The target was a BT_2262 family domain-containing protein from Bacteroides.

Target sequence: MADNTASPLKSGIYTVAEGSKRTAPSVVAFSGYEIVIFQMEPGIFYISDFLGGWYDQRAGYGPDYAMVGKFELNDDNTITPLESYVAGWGDSMDQMTNTLLDPATGTLKWTVAYAGQLSFDIIVKQ

Starting nanobody: QVQLVESGGGLVQAGGSLRLSCAASGSTSSIIKTGWYRQAPGKQRDFLAVISTDGSTNYADSVKGRFTISRDNAKNTAYLQMNSLKVEDTAVYYCAARTLSEDDYIYWGQGTQVTVSS

This is the structural model for those sequences.
């Protein structure tokens, strides 16, 4: 049995931090929304919205438009997406890049390409 | 702004087929995805199918193999071909469009009734 208390990424509510933005098709900054990240198994995490609340909360369309998924936290503090799904559109992310957990601050970031034309830079912290 | 108008609903016997249309007007060049949804009385609105501007499609498992989404870009119209209809497909069918905008709006049609009789 792995010891989840040793994980550098805590389970709980995370806030979308300043610096987060949709970068394509144009730059639109957004922050302040809350998402949930929760360790399911050693190194495997549920996430309530890879898009940081962009559709669910910012646009107000509700949780069917959040990008729910799972990711693995790697030994080098990067993350690898395992699953993603947006129920309201029946699709998933195109690609995730620029991932990093900063263990000194507890800040997690990633970039998500989506729907062929969209890109989001997301930064979250507790 | 985008307006969506569904048509093609009606009464059909189980095993039959219908083709729904979703005609878009207004700022249609901003549309990146068009989807079909349905809502039966007392139930939540369910995703059925989506088509992206590059022509790629996705389907809910419940309709794969029976329903086909397509688009005619010259007419700004998306279609849902529904084959092998079942009584449980009875619902109001809606189309929706996702646009590229700062508001990031989802635009909905008014819906068209499909009733499948046994």
């Amino acid at each position: 049995m792995a010891d989840n208390t040793a994980s550098p990424l805590k389970s709980g509510i995370y806030t979308v931090a300043e610096g987060s933005k949709r970068t394509a098709p144009s730059v639109v900054a957004f922050s302040g929304y809350e998402i949930v990240i929760f360790q399911m198994e050693p190194g495997i995490f549920y996430i309530s919205d890879f898009l940081g609340g962009w559709y669910d909360q910012r646009a107000g369309y509700g949780p069917d438009y959040a990008m729910v998924g799972k990711f693995e936290l790697n030994d080098d503090n990067t993350i690898t997406p395992l699953e993603s799904y947006v129920a309201g559109w029946g699709d998933s992310m195109d690609q995730m890049t620029n991932t990093l957990l900063d263990p000194a601050t507890g800040t997690l970031k990633w970039t998500v390409a989506y729907a062929g034309q969209l890109s989001f830079d997301i930064i979250v912290k507790q | 702004q985008v307006q969506l108008v569904e048509s093609g609903g009606g009464l059909v016997q189980a095993g039959g087929s219908l083709r729904l249309s979703c005609a878009a007007s207004g700022s249609t060049s901003s549309i990146i995805k068009t989807g079909w949804y349905r809502q039966a009385p007392g139930k939540q609105r369910d995703f059925l199918a989506v088509i992206s501007t590059d022509g790629s499609t996705n389907y809910a498992d419940s309709v794969k193999g029976r329903f086909t989404i397509s688009r005619d870009n010259a007419k700004n119209t998306a279609y849902l071909q529904m084959n092998s209809l079942k009584v449980e497909d009875t619902a109001v069918y809606y189309c929706a469009a996702r646009t590229l905008s700062e508001d990031d709006y989802i635009y909905w049609g008014q819906g068209t009734q499909v009733t499948v009789s046994s």

All structures and binding outcomes described here were predicted by computer rather than measured.

The first mutant was L100W, in the nanobody's CDR3 loop (numbered sequentially along the chain), where leucine rested against the target's P25, Q117 and L118. Predicted binding was reduced, so the starting design remained the parent, the best design so far. The tryptophan could not be placed reliably, leaving no contacts to explain the loss.

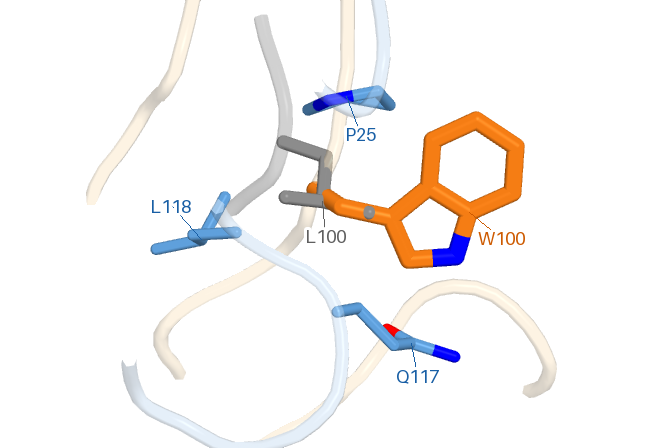
L100W beside target P25, Q117 and L118, with the old side chain gray, the new one orange and target residues blue. Here and below, any dashes link polar atoms that lie close in one sampled model; the text goes by what most predictions agree on, which may be fewer bonds.

Next came K33R, E102Y and D104T together. The binder's K33 formed a salt bridge with target D91 and lay against W89 and A115, while E102 only grazed target V28 and R58. Binder D104 touched target W54 and Y55, with hydrogen bonds to W54 and, through its backbone, Y61. The modelled interaction got weaker. With the pose uncertain, no single swap could be blamed.

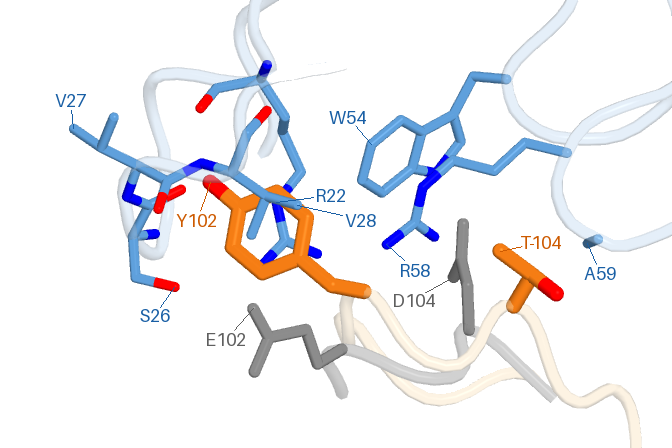
E102Y and D104T, overlaid on the parent's pose, near target R22, V28, W54 and R58.

K33R was then tried alone, replacing the CDR1 lysine that paired with target D91. It was predicted to destabilize the complex. No dependable structure emerged, but since arginine keeps the positive charge, shape may have mattered here too.

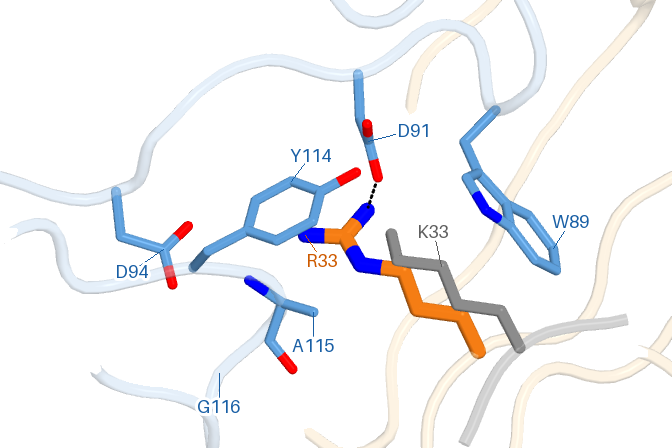
K33R with target W89, D91, Y114 and A115.

G35R, V50I and A97D all surrounded the target's W89, which binder V50 pressed against and G35 and A97 merely brushed. The trio was predicted to diminish binding. Its geometry was unresolved, though crowding new charges around an aromatic ring could have been costly.

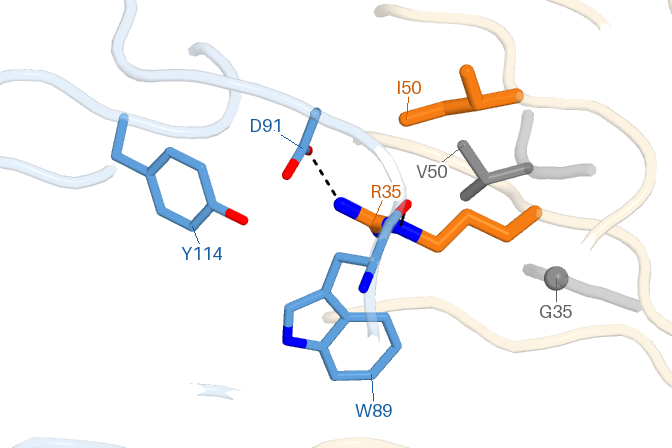
G35R and V50I near target W89, D91 and Y114.

In CDR1, I32Y replaced an isoleucine that leaned on target L118. Predicted binding fell. The model gave no clear position for the tyrosine, whose ring was perhaps too bulky for this small nonpolar contact.

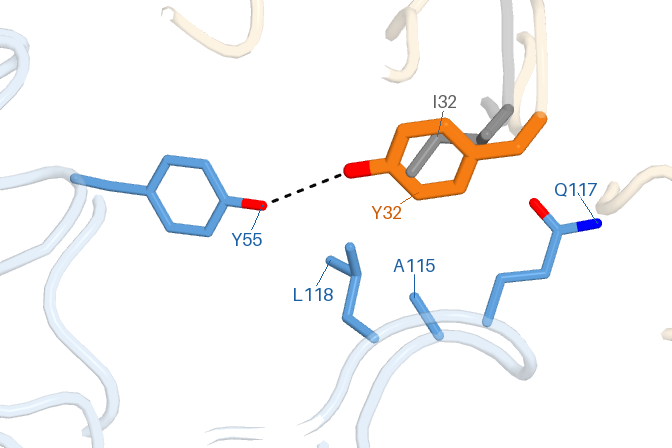
I32Y among target Y55, A115, Q117 and L118.

I106R changed a CDR3 residue that nestled among the target's Y61, Y65 and W89 and made a backbone hydrogen bond to Y61. The result was a weaker modelled interaction. The new contacts were uncertain, but those rings plausibly suited a compact hydrophobic side chain better than a long, charged one.

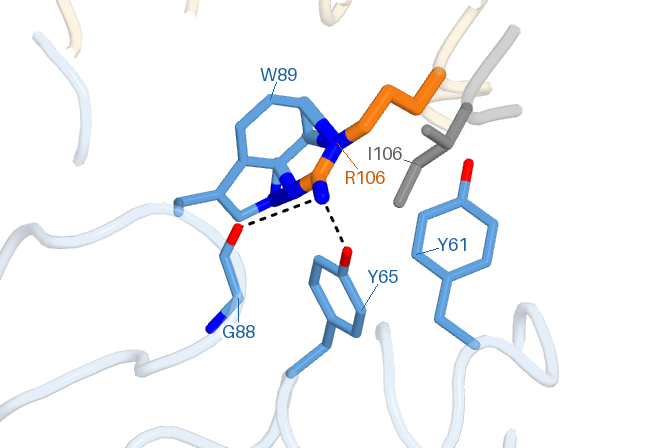
I106R with target Y61, Y65, G88 and W89.

Another mutant combined V50K, N58T and I106S. In the parent, V50 and I106 both touched target W89, I106 also met Y61 and Y65, and the binder's N58 skimmed target G90 and D91. Predicted binding was reduced, and no convincing pose was found. Making hydrophobic contact residues polar was a possible cause, although the swaps' effects could not be separated.

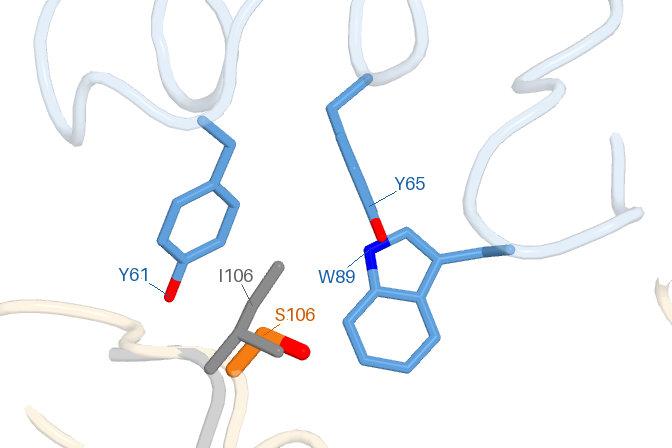
I106S beside target Y61, Y65 and W89.

V50R, on its own, put arginine in place of the CDR2 valine lying against target W89. This swap was predicted to destabilize the complex. Where the arginine would sit was unclear; a large, charged group was probably a poor substitute for valine beside the indole ring.

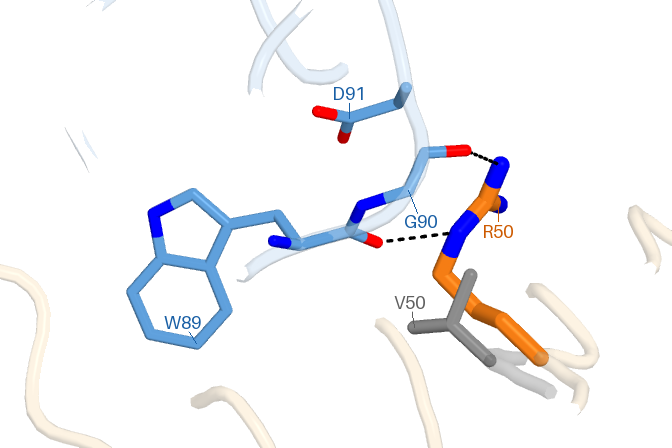
V50R near target W89, G90 and D91.

K33L exchanged the lysine that contacted target W89, A115 and D91 for an uncharged side chain. The modelled interaction weakened. There was no trustworthy pose, but leucine cannot form a salt bridge. Taken with K33R, this suggested that the site favored both lysine's charge and its slender shape.

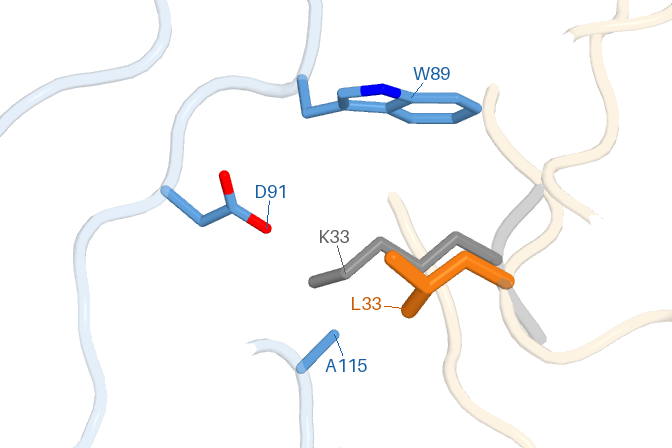
K33L with target W89, D91 and A115.

S101T added a methyl group to a CDR3 serine whose backbone hydrogen-bonded to target R22. Predicted binding was essentially unchanged, and the parent was kept. The threonine's contacts were undetermined, though a bond made through the backbone might well tolerate a similar side chain.

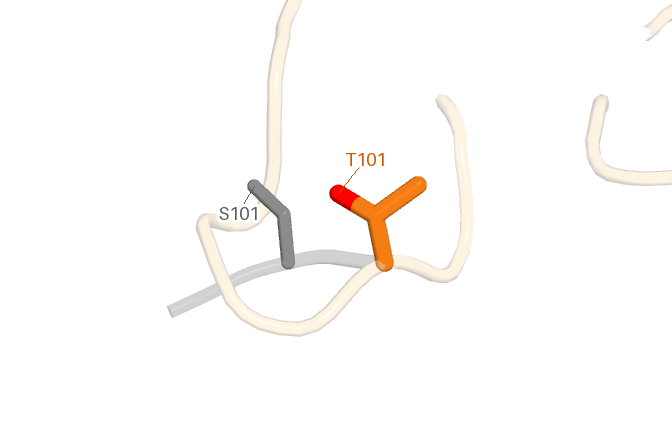
S101T, with no target residue close enough to be drawn.

S101T then returned alongside T53S and D54S, swaps at CDR2 positions that had no steady contact with the target. Together they were predicted to diminish binding. Because S101T alone had been about neutral, suspicion fell on the CDR2 pair or the combination, but the uncertain structure offered no explanation.

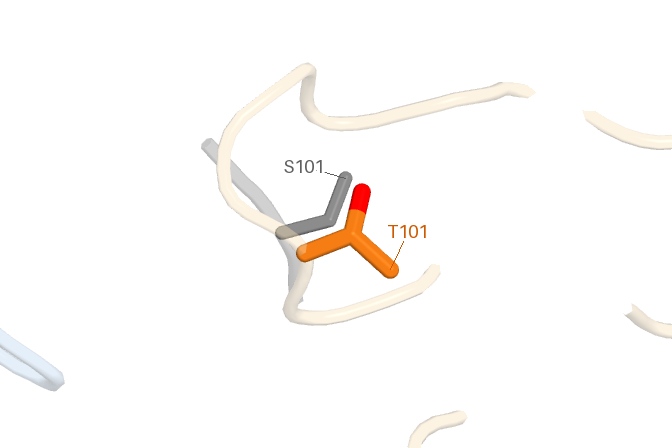
S101T in the triple mutant, with no target residue near enough to show.

D104F put an aromatic ring where the binder's aspartate had engaged target W54, Y55 and Y61. Predicted binding dropped. The phenylalanine could not be located with confidence, but its side chain cannot make aspartate's hydrogen bonds, which may have mattered more than any extra packing.

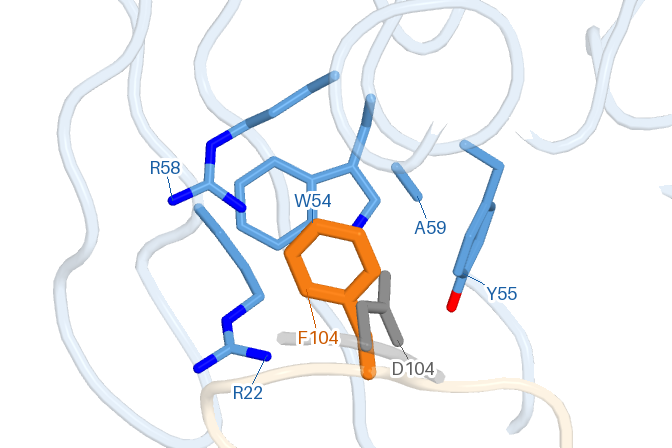
D104F among target R22, W54, Y55 and R58.

N58F, S101G and E102V followed. Binder N58 lightly touched target G90 and D91, S101 bonded through its backbone to target R22, and E102 grazed target V28 and R58. The modelled interaction got weaker, with no reliable pose to show why. Glycine may have loosened CDR3, but that swap was not tested alone.

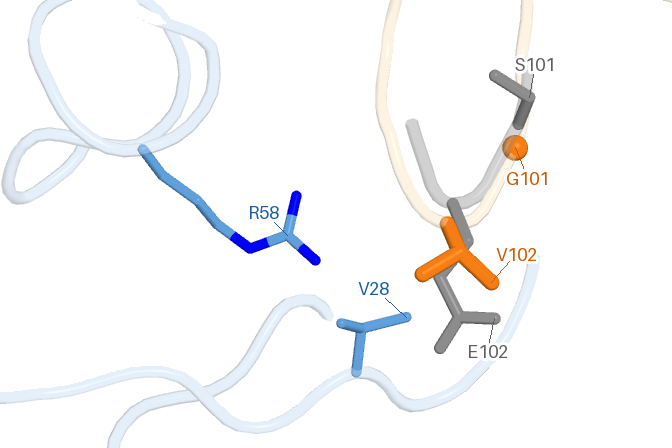
E102V and S101G near target V28 and R58.

R98L replaced a CDR3 arginine that lay against target Y55, W89 and Y114, formed a salt bridge with D91 and hydrogen-bonded to Y114. Predicted binding was greatly improved, and this mutant became the parent.

Leucine kept the packing against target Y55 and W89 while giving up the polar bonds. Elsewhere, binder K33 gained a hydrogen bond to target Y114, and the framework's Y37 shifted its packing from target G88 to W89. A likely reading was that holding arginine's charge among aromatic rings had cost more in lost hydration than its bonds repaid, especially with K33 already there to pair with target D91.

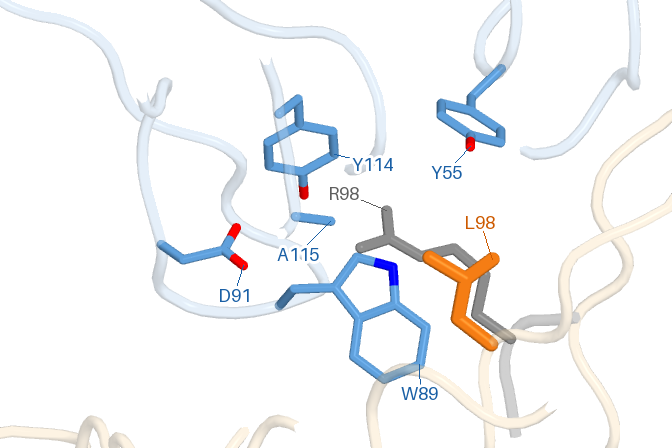
R98L with target Y55, W89, D91 and Y114.

L100W was tried again on the parent carrying R98L, replacing the leucine that touched target P25, Q117 and L118. This time it was predicted to boost binding strongly, and it was carried forward.

Of those target residues, tryptophan retained only P25, but binder I32 picked up packing against target Q117, and binder D104 against target W54. The benefit may therefore have come partly from how the neighboring residues settled. Since the same swap had lowered predicted binding in the starting design, its value evidently depended on having leucine at position 98.

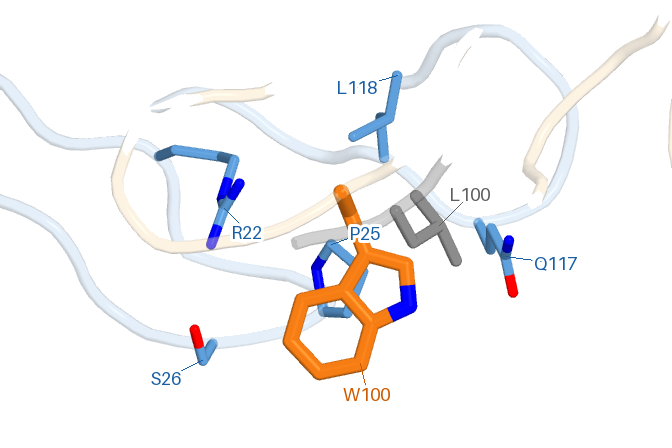
L100W beside target R22, P25, Q117 and L118.

D104V removed an aspartate that, in the current parent, formed a salt bridge with target R22 and both hydrogen-bonded to and rested against W54 and Y55. The modelled interaction became far weaker. Valine's placement was unresolved, but like phenylalanine earlier, it offered a nonpolar side chain to a site that appeared to favor a carboxylate.

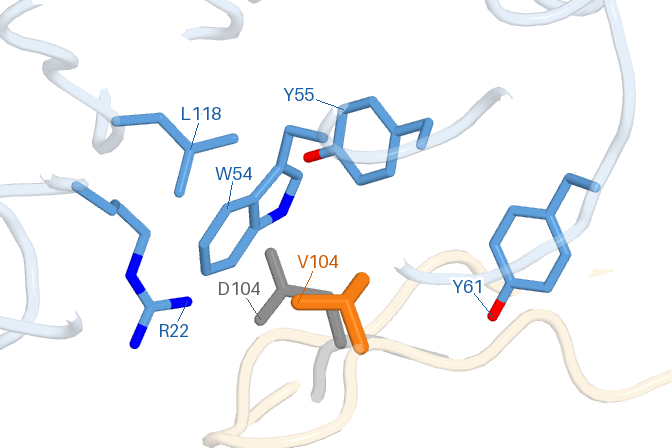
D104V among target R22, W54, Y55 and Y61.

I106K introduced lysine where isoleucine sat among target Y61, Y65 and W89. It was predicted to destabilize the complex severely. No firm pose was available, but arginine and serine here had also appeared in losing mutants, consistent with a preference for a hydrophobic side chain.

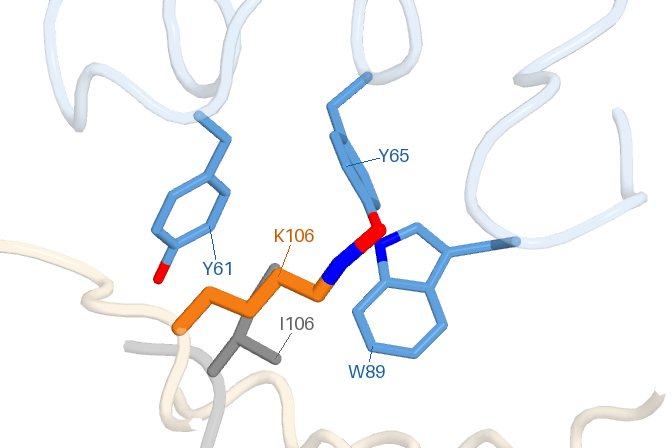
I106K with target Y61, Y65 and W89.

T53S, D54G and A97V altered binder residues with only glancing contacts: T53 with target A115 and Q117, D54 with target G116, and A97 with target W89. The set was predicted to stabilize the complex, and all three swaps were kept.

The new S53 hydrogen-bonded to target Q117, G54 had no steady contact, and V97 still only brushed target W89. Glycine's flexibility might have helped CDR2 bring the serine into reach, but no swap could be credited individually.

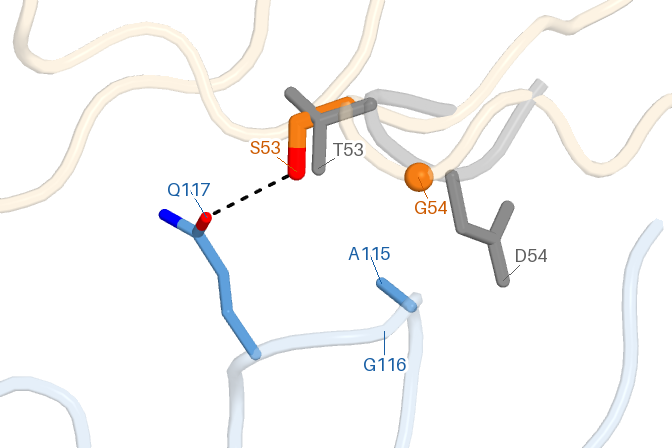
T53S and D54G near target A115, G116 and Q117.

The best design overall thus carried T53S, D54G, A97V, R98L and W100 from the L100W swap. Its predicted binding was greatly improved over the start, and its interface was modelled with confidence.

Final nanobody: QVQLVESGGGLVQAGGSLRLSCAASGSTSSIIKTGWYRQAPGKQRDFLAVISSGGSTNYADSVKGRFTISRDNAKNTAYLQMNSLKVEDTAVYYCAVLTWSEDDYIYWGQGTQVTVSS

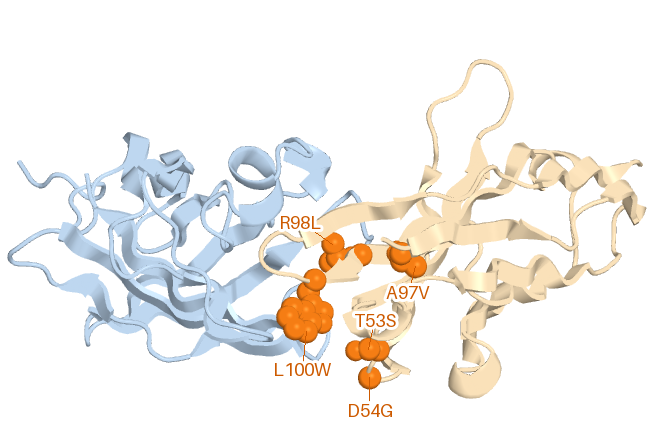
The whole final complex, with the target pale blue, the binder pale orange and side chains that differ from the start as orange spheres.

For this target, the predictions favored a binder that covered the aromatic patch around W89 with nonpolar side chains. Binder L98 met target Y55 and W89, binder I106 met target Y61, Y65 and W89, and the framework's Y37 and F47 also lay against W89, with Y37 hydrogen-bonding to the backbone of target G88. Binder I32 covered target Q117 and L118, while tryptophan at binder position 100, against target P25, was favored only once L98 was present.

The preferred polar residues had specific partners: lysine at binder position 33 for target D91 and Y114, and aspartate at 104 for target R22, W54 and Y55. The final model also linked binder S53 to target Q117, the backbone of binder S101 to target R22, and binder D103 to target R58, though the worth of each of those bonds was not isolated.

The predictions argued against positive charge at binder positions 50, 98 and 106, against a bulky tyrosine at 32, against a hydrophobic residue at 104, and against replacing K33, even with arginine.